Target, a DC1 domain-containing protein from Pentapetalae (possibly a single domain of it): MQKHFSHHHGLVPVDVKAEDEMLCSGCELSLSGSAFACPHSDYRCKFYLHESCFRLPREIQHESHPEHPLKLLSFAPYDESAFTCTVCPRSGNAFVHNCSICQFDLHVE

Starting design, a 64-residue minibinder: PILGLIPENNTEARDAIREFQRRLERGEVTPRFAHKLKKRLAEHLTAEEYVAVMAAVQEKIRQQ

Predicted starting complex, target first:
């Protein structure tokens, strides 16, 4: 069982079947195959991450915002927790690369 | 100028940019405003227009 900053329970490696129609709790895209999940899903704690989302670094340098590092947040720092990506018109409600100095938001995929 | 990236008949997106420019001049581009600006622009611009407009917006912010 491995701790991850985005979830208060430990996560375990699982294999997710495509017919379960699961979504990643980080990038919000469809998820199947190797993943990390909360073992308490039977208690209405449905939390799944792609293996790649689980391994995202807590801080990145990105060429679209070279002025400051971007910190990985599990949800956007706005009232409704939603964000609009600064470089493309997509929105999100979960993982975001954020610069609080410049209010730059970048979705993780 | 940023307005040159937006068709003249797109009054919503152009109004959003005019408001941004006014706020930028006053140093009043808050996180809440920036969030609302991006949402409003995404709702009224094509994907190509949004990318170009936001690149220009970010450049103006850097010049502060």
């Amino acid at each position: 069982m491995q701790k991850h900053f985005s979830h208060h329970h430990g996560l375990v490696p699982v294999d997710v079947k495509a017919e379960d129609e699961m979504l990643c709790s980080g990038c919000e895209l469809s998820l199947s195959g190797s993943a990390f999940a909360c073992p308490h899903s039977d208690y209405r704690c449905k939390f799944y991450l792609h293996e790649s989302c689980f391994r995202l670094p807590r801080e990145i340098q990105h060429e679209s915002h070279p002025e400051h590092p971007l910190k990985l947040l599990s949800f956007a720092p706005y009232d409704e927790s939603a964000f609009t990506c600064t470089v493309c018109p997509r929105s999100g409600n979960a993982f975001v690369h954020n610069c609080s100095i410049c209010q730059f938001d970048l979705h993780v995929e | 100028p940023i307005l040159g990236l937006i068709p003249e008949n797109n009054t919503e997106a152009r109004d959003a940019i005019r408001e941004f420019q006014r706020r930028l001049e006053r140093g009043e581009v808050t996180p809440r405003f920036a969030h609302k600006l991006k949402k409003r622009l995404a709702e009224h611009l094509t994907a190509e227009e949004y990318v170009a407009v936001m690149a220009a917006v970010q450049e103006k912010i850097r010049q502060q």

The site is mostly loop, covering target Glu67, Cys102 and much of the stretch from Tyr78 to Pro89, along with strand residues Gln103, Phe104 and Asp105. The binder meets it with helices 2 and 3. Residues named here with numbers above 64 are the target's, and the rest are the binder's.

All structures and binding changes are computed, and none has been checked by measurement. Each variant is compared with the template, the best design so far, which at first is the starting design.

## Variant 1: K36R

Lys36, on helix 2, makes no steady contact with the target. With arginine, predicted binding is unchanged. Arg36 finds no partner either, and the template stays.

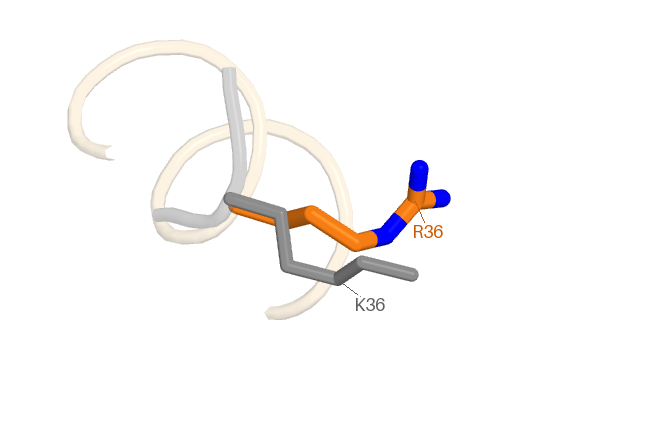
K36R, with no target residue near enough to draw; close-ups show the old side chain in gray, the new one in orange and target residues in blue. The close-ups each come from a single predicted structure, whose polar contacts are dashed; only those that persist from model to model count as bonds in the text.

## Variant 2: V51I

Val51, on helix 3, only grazes target Val87 and Cys88. The isoleucine variant ranks about level with the template and is not kept. Its extra methylene leaves the contact just as marginal.

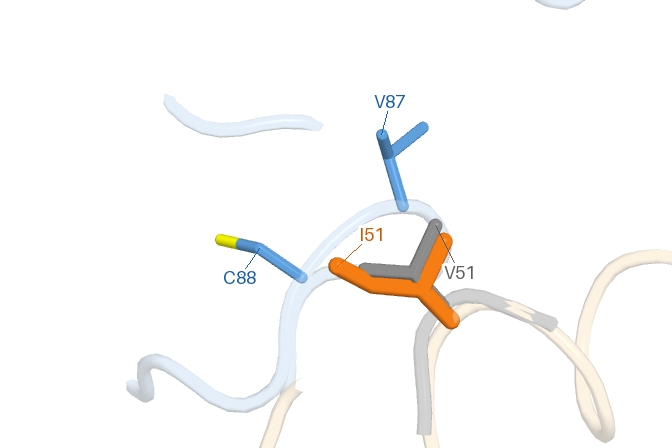
V51I beside target Val87 and Cys88.

## Variant 3: Y50V

Tyr50, on helix 3, hydrogen-bonds to the backbone of target Cys85 and packs against Cys88 and Pro89. Valine is predicted to weaken binding, and no reliable pose emerges. Short and without a hydroxyl, it probably can neither cover the loop nor bond to it.

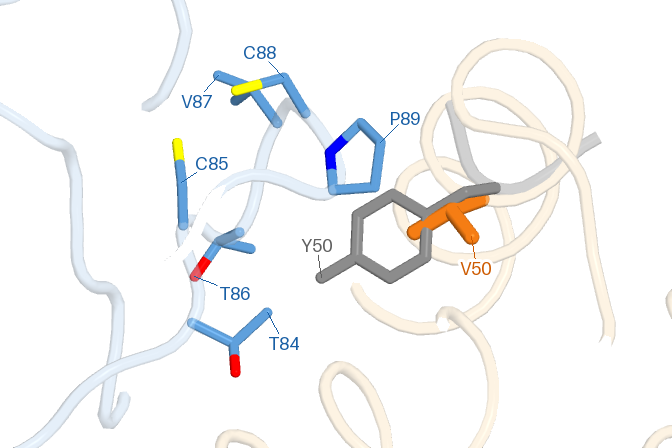
Y50V laid onto the template's pose, beside target Cys85, Cys88 and Pro89.

## Variant 4: M54P

Met54, in helix 3, lightly brushes target Thr86. The proline variant ranks lower, and its placement is uncertain. Since proline lacks a backbone NH, distortion of the helix is a likelier cause than loss of so faint a contact.

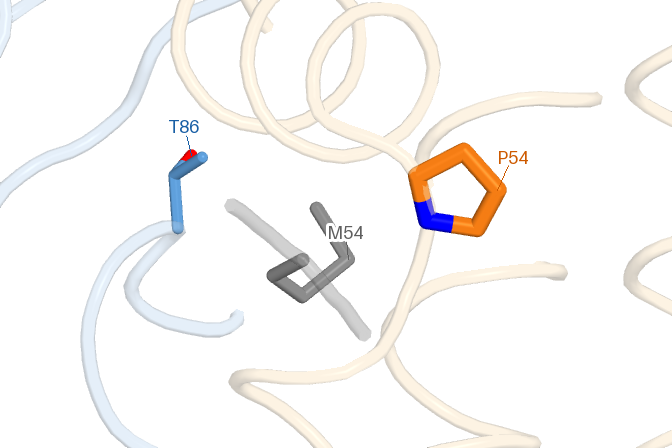
M54P laid onto the template's pose, near target Thr86.

## Variant 5: K38Q

Lys38, on helix 2, forms a salt bridge with target Asp105, packs against Thr84 and Thr86, and hydrogen-bonds to Thr86 and the backbones of Thr84 and Gln103. With glutamine, predicted binding is reduced. The model settles on no clear pose, plausibly because a shorter, neutral amide cannot replace the ammonium group in this network.

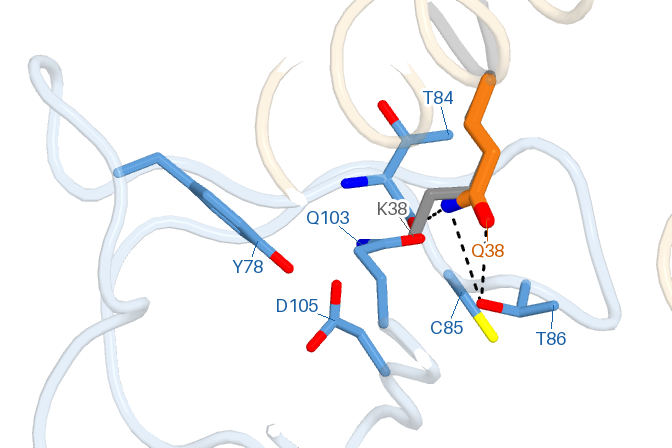
K38Q among target Thr84, Thr86, Gln103 and Asp105.

## Variant 6: Y50L

Leucine replaces the Tyr50 ring that rests on target Cys88 and Pro89 and bonds to Cys85. This variant ranks lower, without a dependable pose. Leucine is larger than valine, so its result suggests that aliphatic bulk is no substitute for a flat ring with a polar tip.

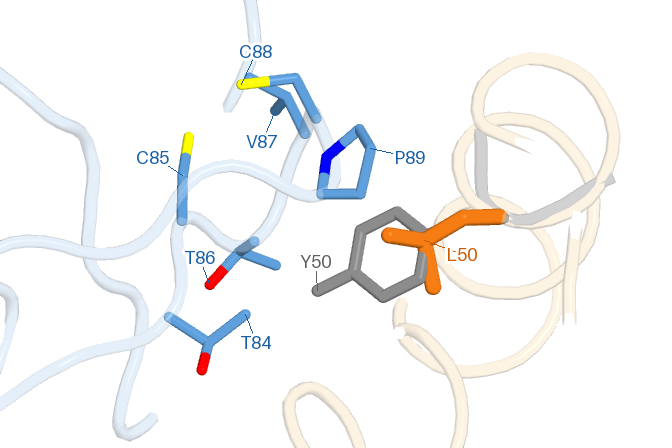
Y50L laid onto the template's pose, beside target Cys85, Cys88 and Pro89.

## Variant 7: R62Q

Arg62, near the end of helix 3, lies against target Glu67 and forms a salt bridge with it. Glutamine leaves predicted binding about the same, so the template stays. Gln62 hydrogen-bonds to His65 and packs against Glu67 and Cys102, while binder Gln58 gains a bond to the Cys102 backbone. The salt bridge appears replaceable.

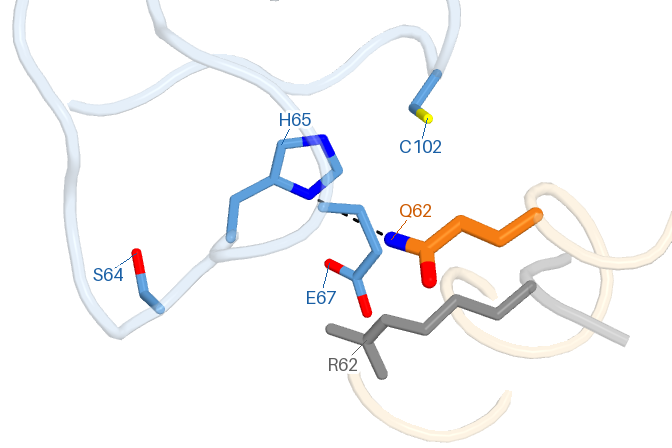
R62Q with target His65, Glu67 and Cys102.

## Variant 8: R32N

Arg32, on helix 2, makes only glancing contact with target Asp79. Asparagine is predicted to strengthen binding, and this variant becomes the template. Asn32 hydrogen-bonds to both the side chain and the backbone of Asp79. Binder Pro31 also gains packing on Tyr78, and His35 on Ala82. A short amide seems to fit this loop better than a long cation, despite the aspartate's charge.

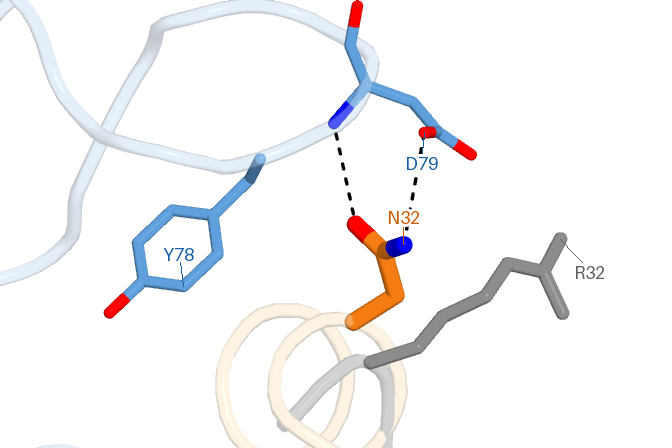
R32N beside target Tyr78 and Asp79.

## Variant 9: Q58E

Gln58, on helix 3, packs against target Thr86 and Phe104. The glutamate variant ranks far lower and cannot be placed with confidence. The shape barely changes, so the likely cost is a negative charge partly shielded from water, perhaps along with the loss of the amide's donor group.

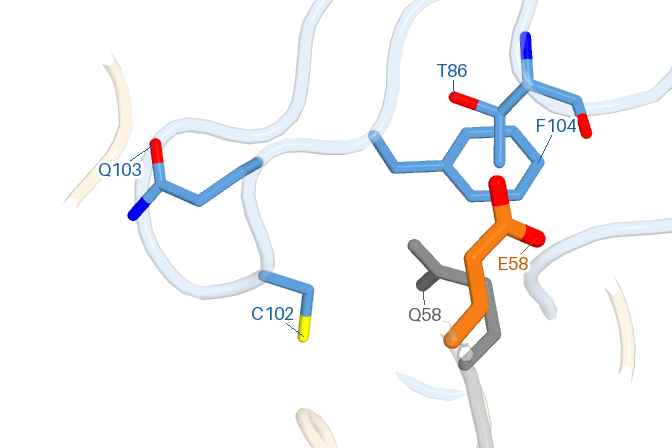
Q58E laid onto the template's pose, near target Thr86, Cys102 and Phe104.

## Variant 10: R62E

This edit reverses the charge of Arg62, the salt-bridge partner of target Glu67. Predicted binding is greatly reduced, and no convincing pose remains. Because neutral glutamine is tolerated here, repulsion from Glu67 is a better explanation than the missing bridge.

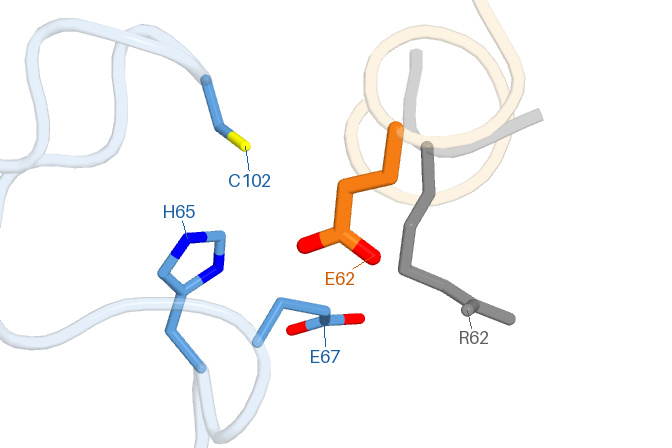
R62E laid onto the template's pose, near target His65, Glu67 and Cys102.

## Variant 11: H35N

In the template, His35 on helix 2 packs against target Tyr78, Ala82 and Phe83. With asparagine, predicted binding is improved, and the edit is carried forward alongside R32N. Asn35 keeps the Tyr78 contact and hydrogen-bonds to the backbones of Ala82 and Thr84. These bonds apparently outweigh the lost ring packing and the loss of binder Lys38's bond to the Gln103 backbone.

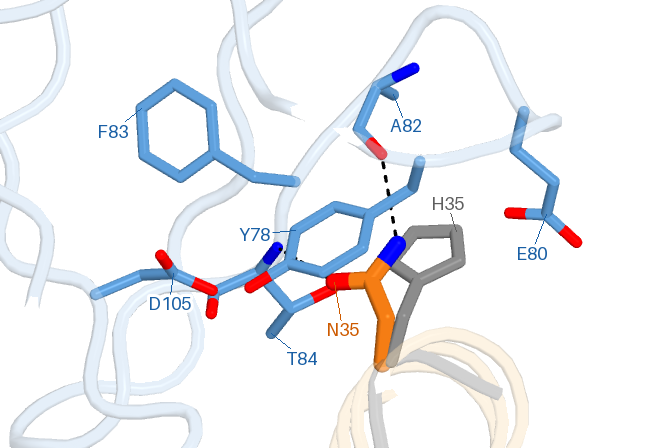
H35N among target Tyr78, Ala82, Phe83 and Thr84.

## Variant 12: P31G

Pro31, on helix 2, rests against target Tyr78 and Gln103. The glycine variant ranks higher and becomes the template. Gly31 hydrogen-bonds to Gln103 through its own backbone, and binder Ile61 now packs on Cys102. Removing the proline ring frees a backbone NH and makes room, either of which may help this bond form.

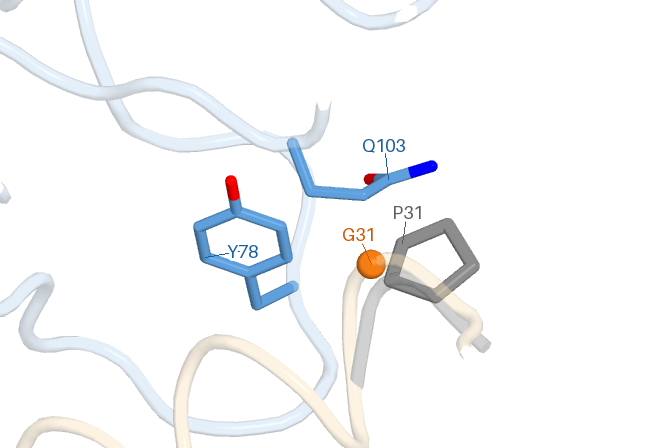
P31G beside target Tyr78 and Gln103.

## Variant 13: Y50R

Arginine takes the place of Tyr50 against target Cys85, Cys88 and Pro89. The edit is predicted to weaken binding sharply, and the pose is unresolved. Arginine can donate hydrogen bonds, but its flexible, charged side chain probably suits this largely nonpolar patch poorly.

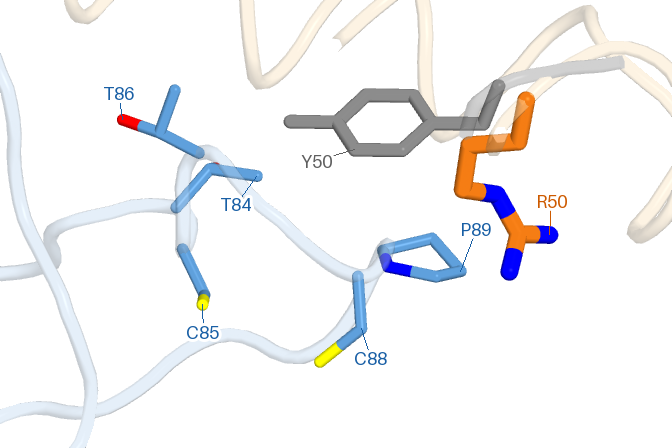
Y50R laid onto the template's pose, beside target Cys85, Cys88 and Pro89.

## Variant 14: R62K

Lysine replaces Arg62 opposite target Glu67. The ranking hardly moves, and the template stays. Lys62 keeps both the packing and the salt bridge, so either cation seems to serve. Binder Gln58 again bonds to the Cys102 backbone, with no net gain.

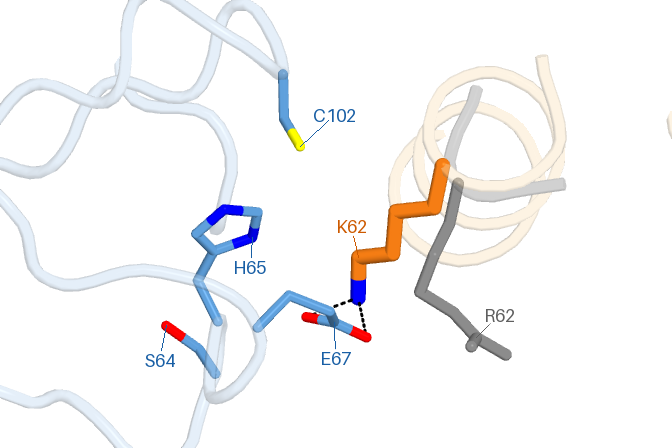
R62K with target His65, Glu67 and Cys102.

## Variant 15: E59A

Glu59, on helix 3, has no lasting target contact. With alanine, predicted binding is unchanged, and the edit is not kept. Ala59 also stays clear of the target. The bond from binder Gln58 to the Cys102 backbone appears here too, which suggests that it forms easily and adds little.

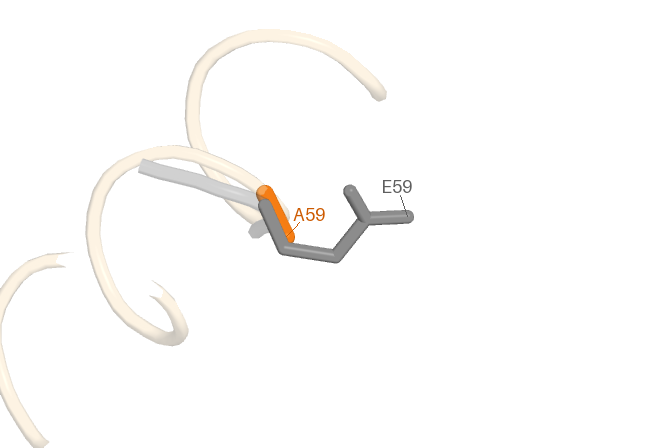
E59A, with no target residue near enough to draw.

## Variant 16: Y50W

Tryptophan puts a larger ring system where Tyr50 bonds to target Cys85 and packs on Cys88 and Pro89. The variant ranks far lower. Trp50 bonds to the Thr86 backbone instead and packs against Thr86 and Pro89. Binder Ala42 and Ala47 lose Pro89, and Gln58 loses Phe104.

New contacts do form: Lys38 bonds to the Gln103 backbone, Gln58 bonds to the Cys102 backbone, and Arg62 packs on Cys102. Even so, the bulkier ring seems to shift the binder into a poorer fit.

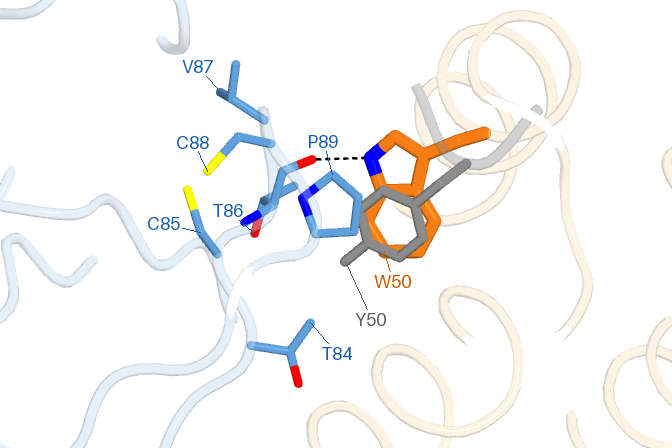
Y50W beside target Cys85, Thr86, Cys88 and Pro89.

## Variant 17: N35E

Asn35 packs against target Tyr78 and bonds to the backbones of Ala82 and Thr84. Glutamate greatly reduces predicted binding and gives no trustworthy pose. Its carboxylate cannot donate hydrogen bonds as the amide does, and it may be repelled by nearby Glu80 and Asp105.

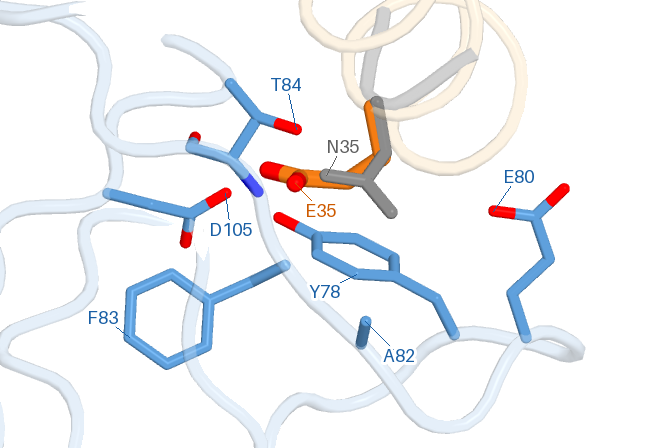
N35E laid onto the template's pose, among target Tyr78, Glu80, Ala82, Thr84 and Asp105.

## Variant 18: Q58L

Leucine replaces Gln58 against target Thr86 and Phe104. The result ranks far below the template. Leu58 packs on the same residues, and binder Arg62 gains a hydrogen bond to His65, so the contacts do not explain the drop. Taken with Q58E, it may mean that this spot needs a side chain both polar and neutral.

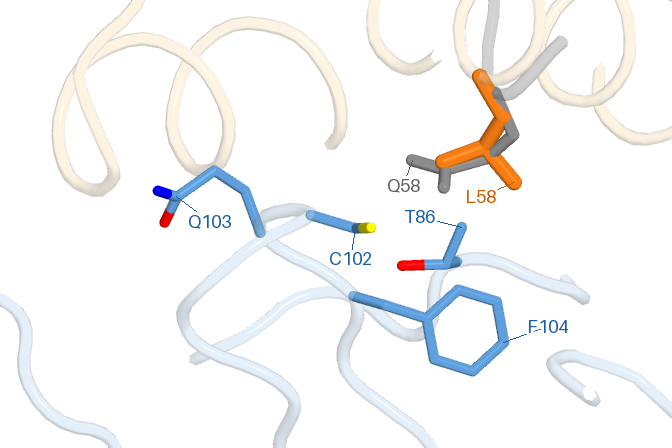
Q58L near target Thr86, Cys102 and Phe104.

## Variant 19: A42V

Ala42, on helix 2, packs against target Pro89. Valine makes no clear difference to predicted binding and is not kept. Val42 holds the same contact while binder Ala47 loses its own with Pro89, so the added bulk may simply trade one for the other.

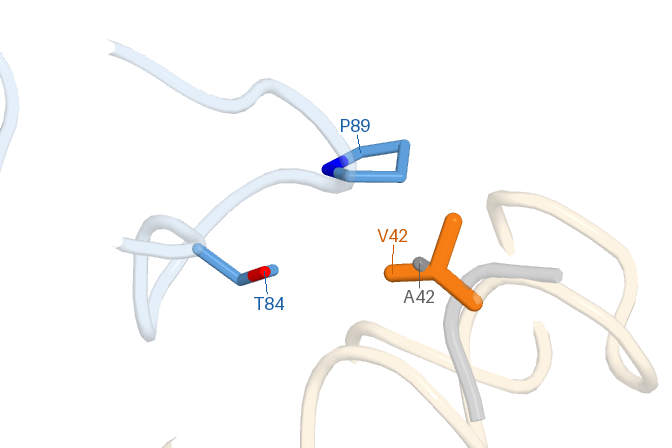
A42V near target Thr84 and Pro89.

## The final design

The best design carries P31G+R32N+H35N, all on helix 2. It ranks far higher than the start, and its interface is predicted with confidence.

Final sequence: PILGLIPENNTEARDAIREFQRRLERGEVTGNFANKLKKRLAEHLTAEEYVAVMAAVQEKIRQQ

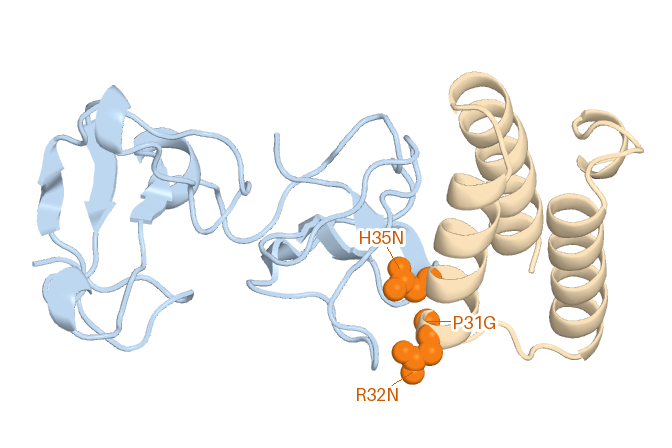
The final complex, with the target in pale blue, the binder in pale orange and the side chains that differ from the start as orange spheres.

## What this target wants

On helix 2, the predictions favor small residues that hydrogen-bond at close range: glycine at 31 against target Gln103, asparagine at 32 against Asp79, and asparagine at 35 against the Ala82 and Thr84 backbones. They also favor keeping Lys38, which ties Thr84 and Thr86 to Asp105.

On helix 3, they favor tyrosine at 50, which outranks the aliphatic, charged and larger aromatic replacements tried, and glutamine at 58 against Thr86 and Phe104. Position 62, facing Glu67, accepts arginine, lysine or glutamine. Binder Ala34, Ala42, Ala47 and Ile61 supply further packing, and the edits tried at 36, 42, 51 and 59 make little difference.

The predictions argue against glutamate at 35, 58 or 62, leucine at 58, glutamine in place of Lys38, and proline at 54 within helix 3.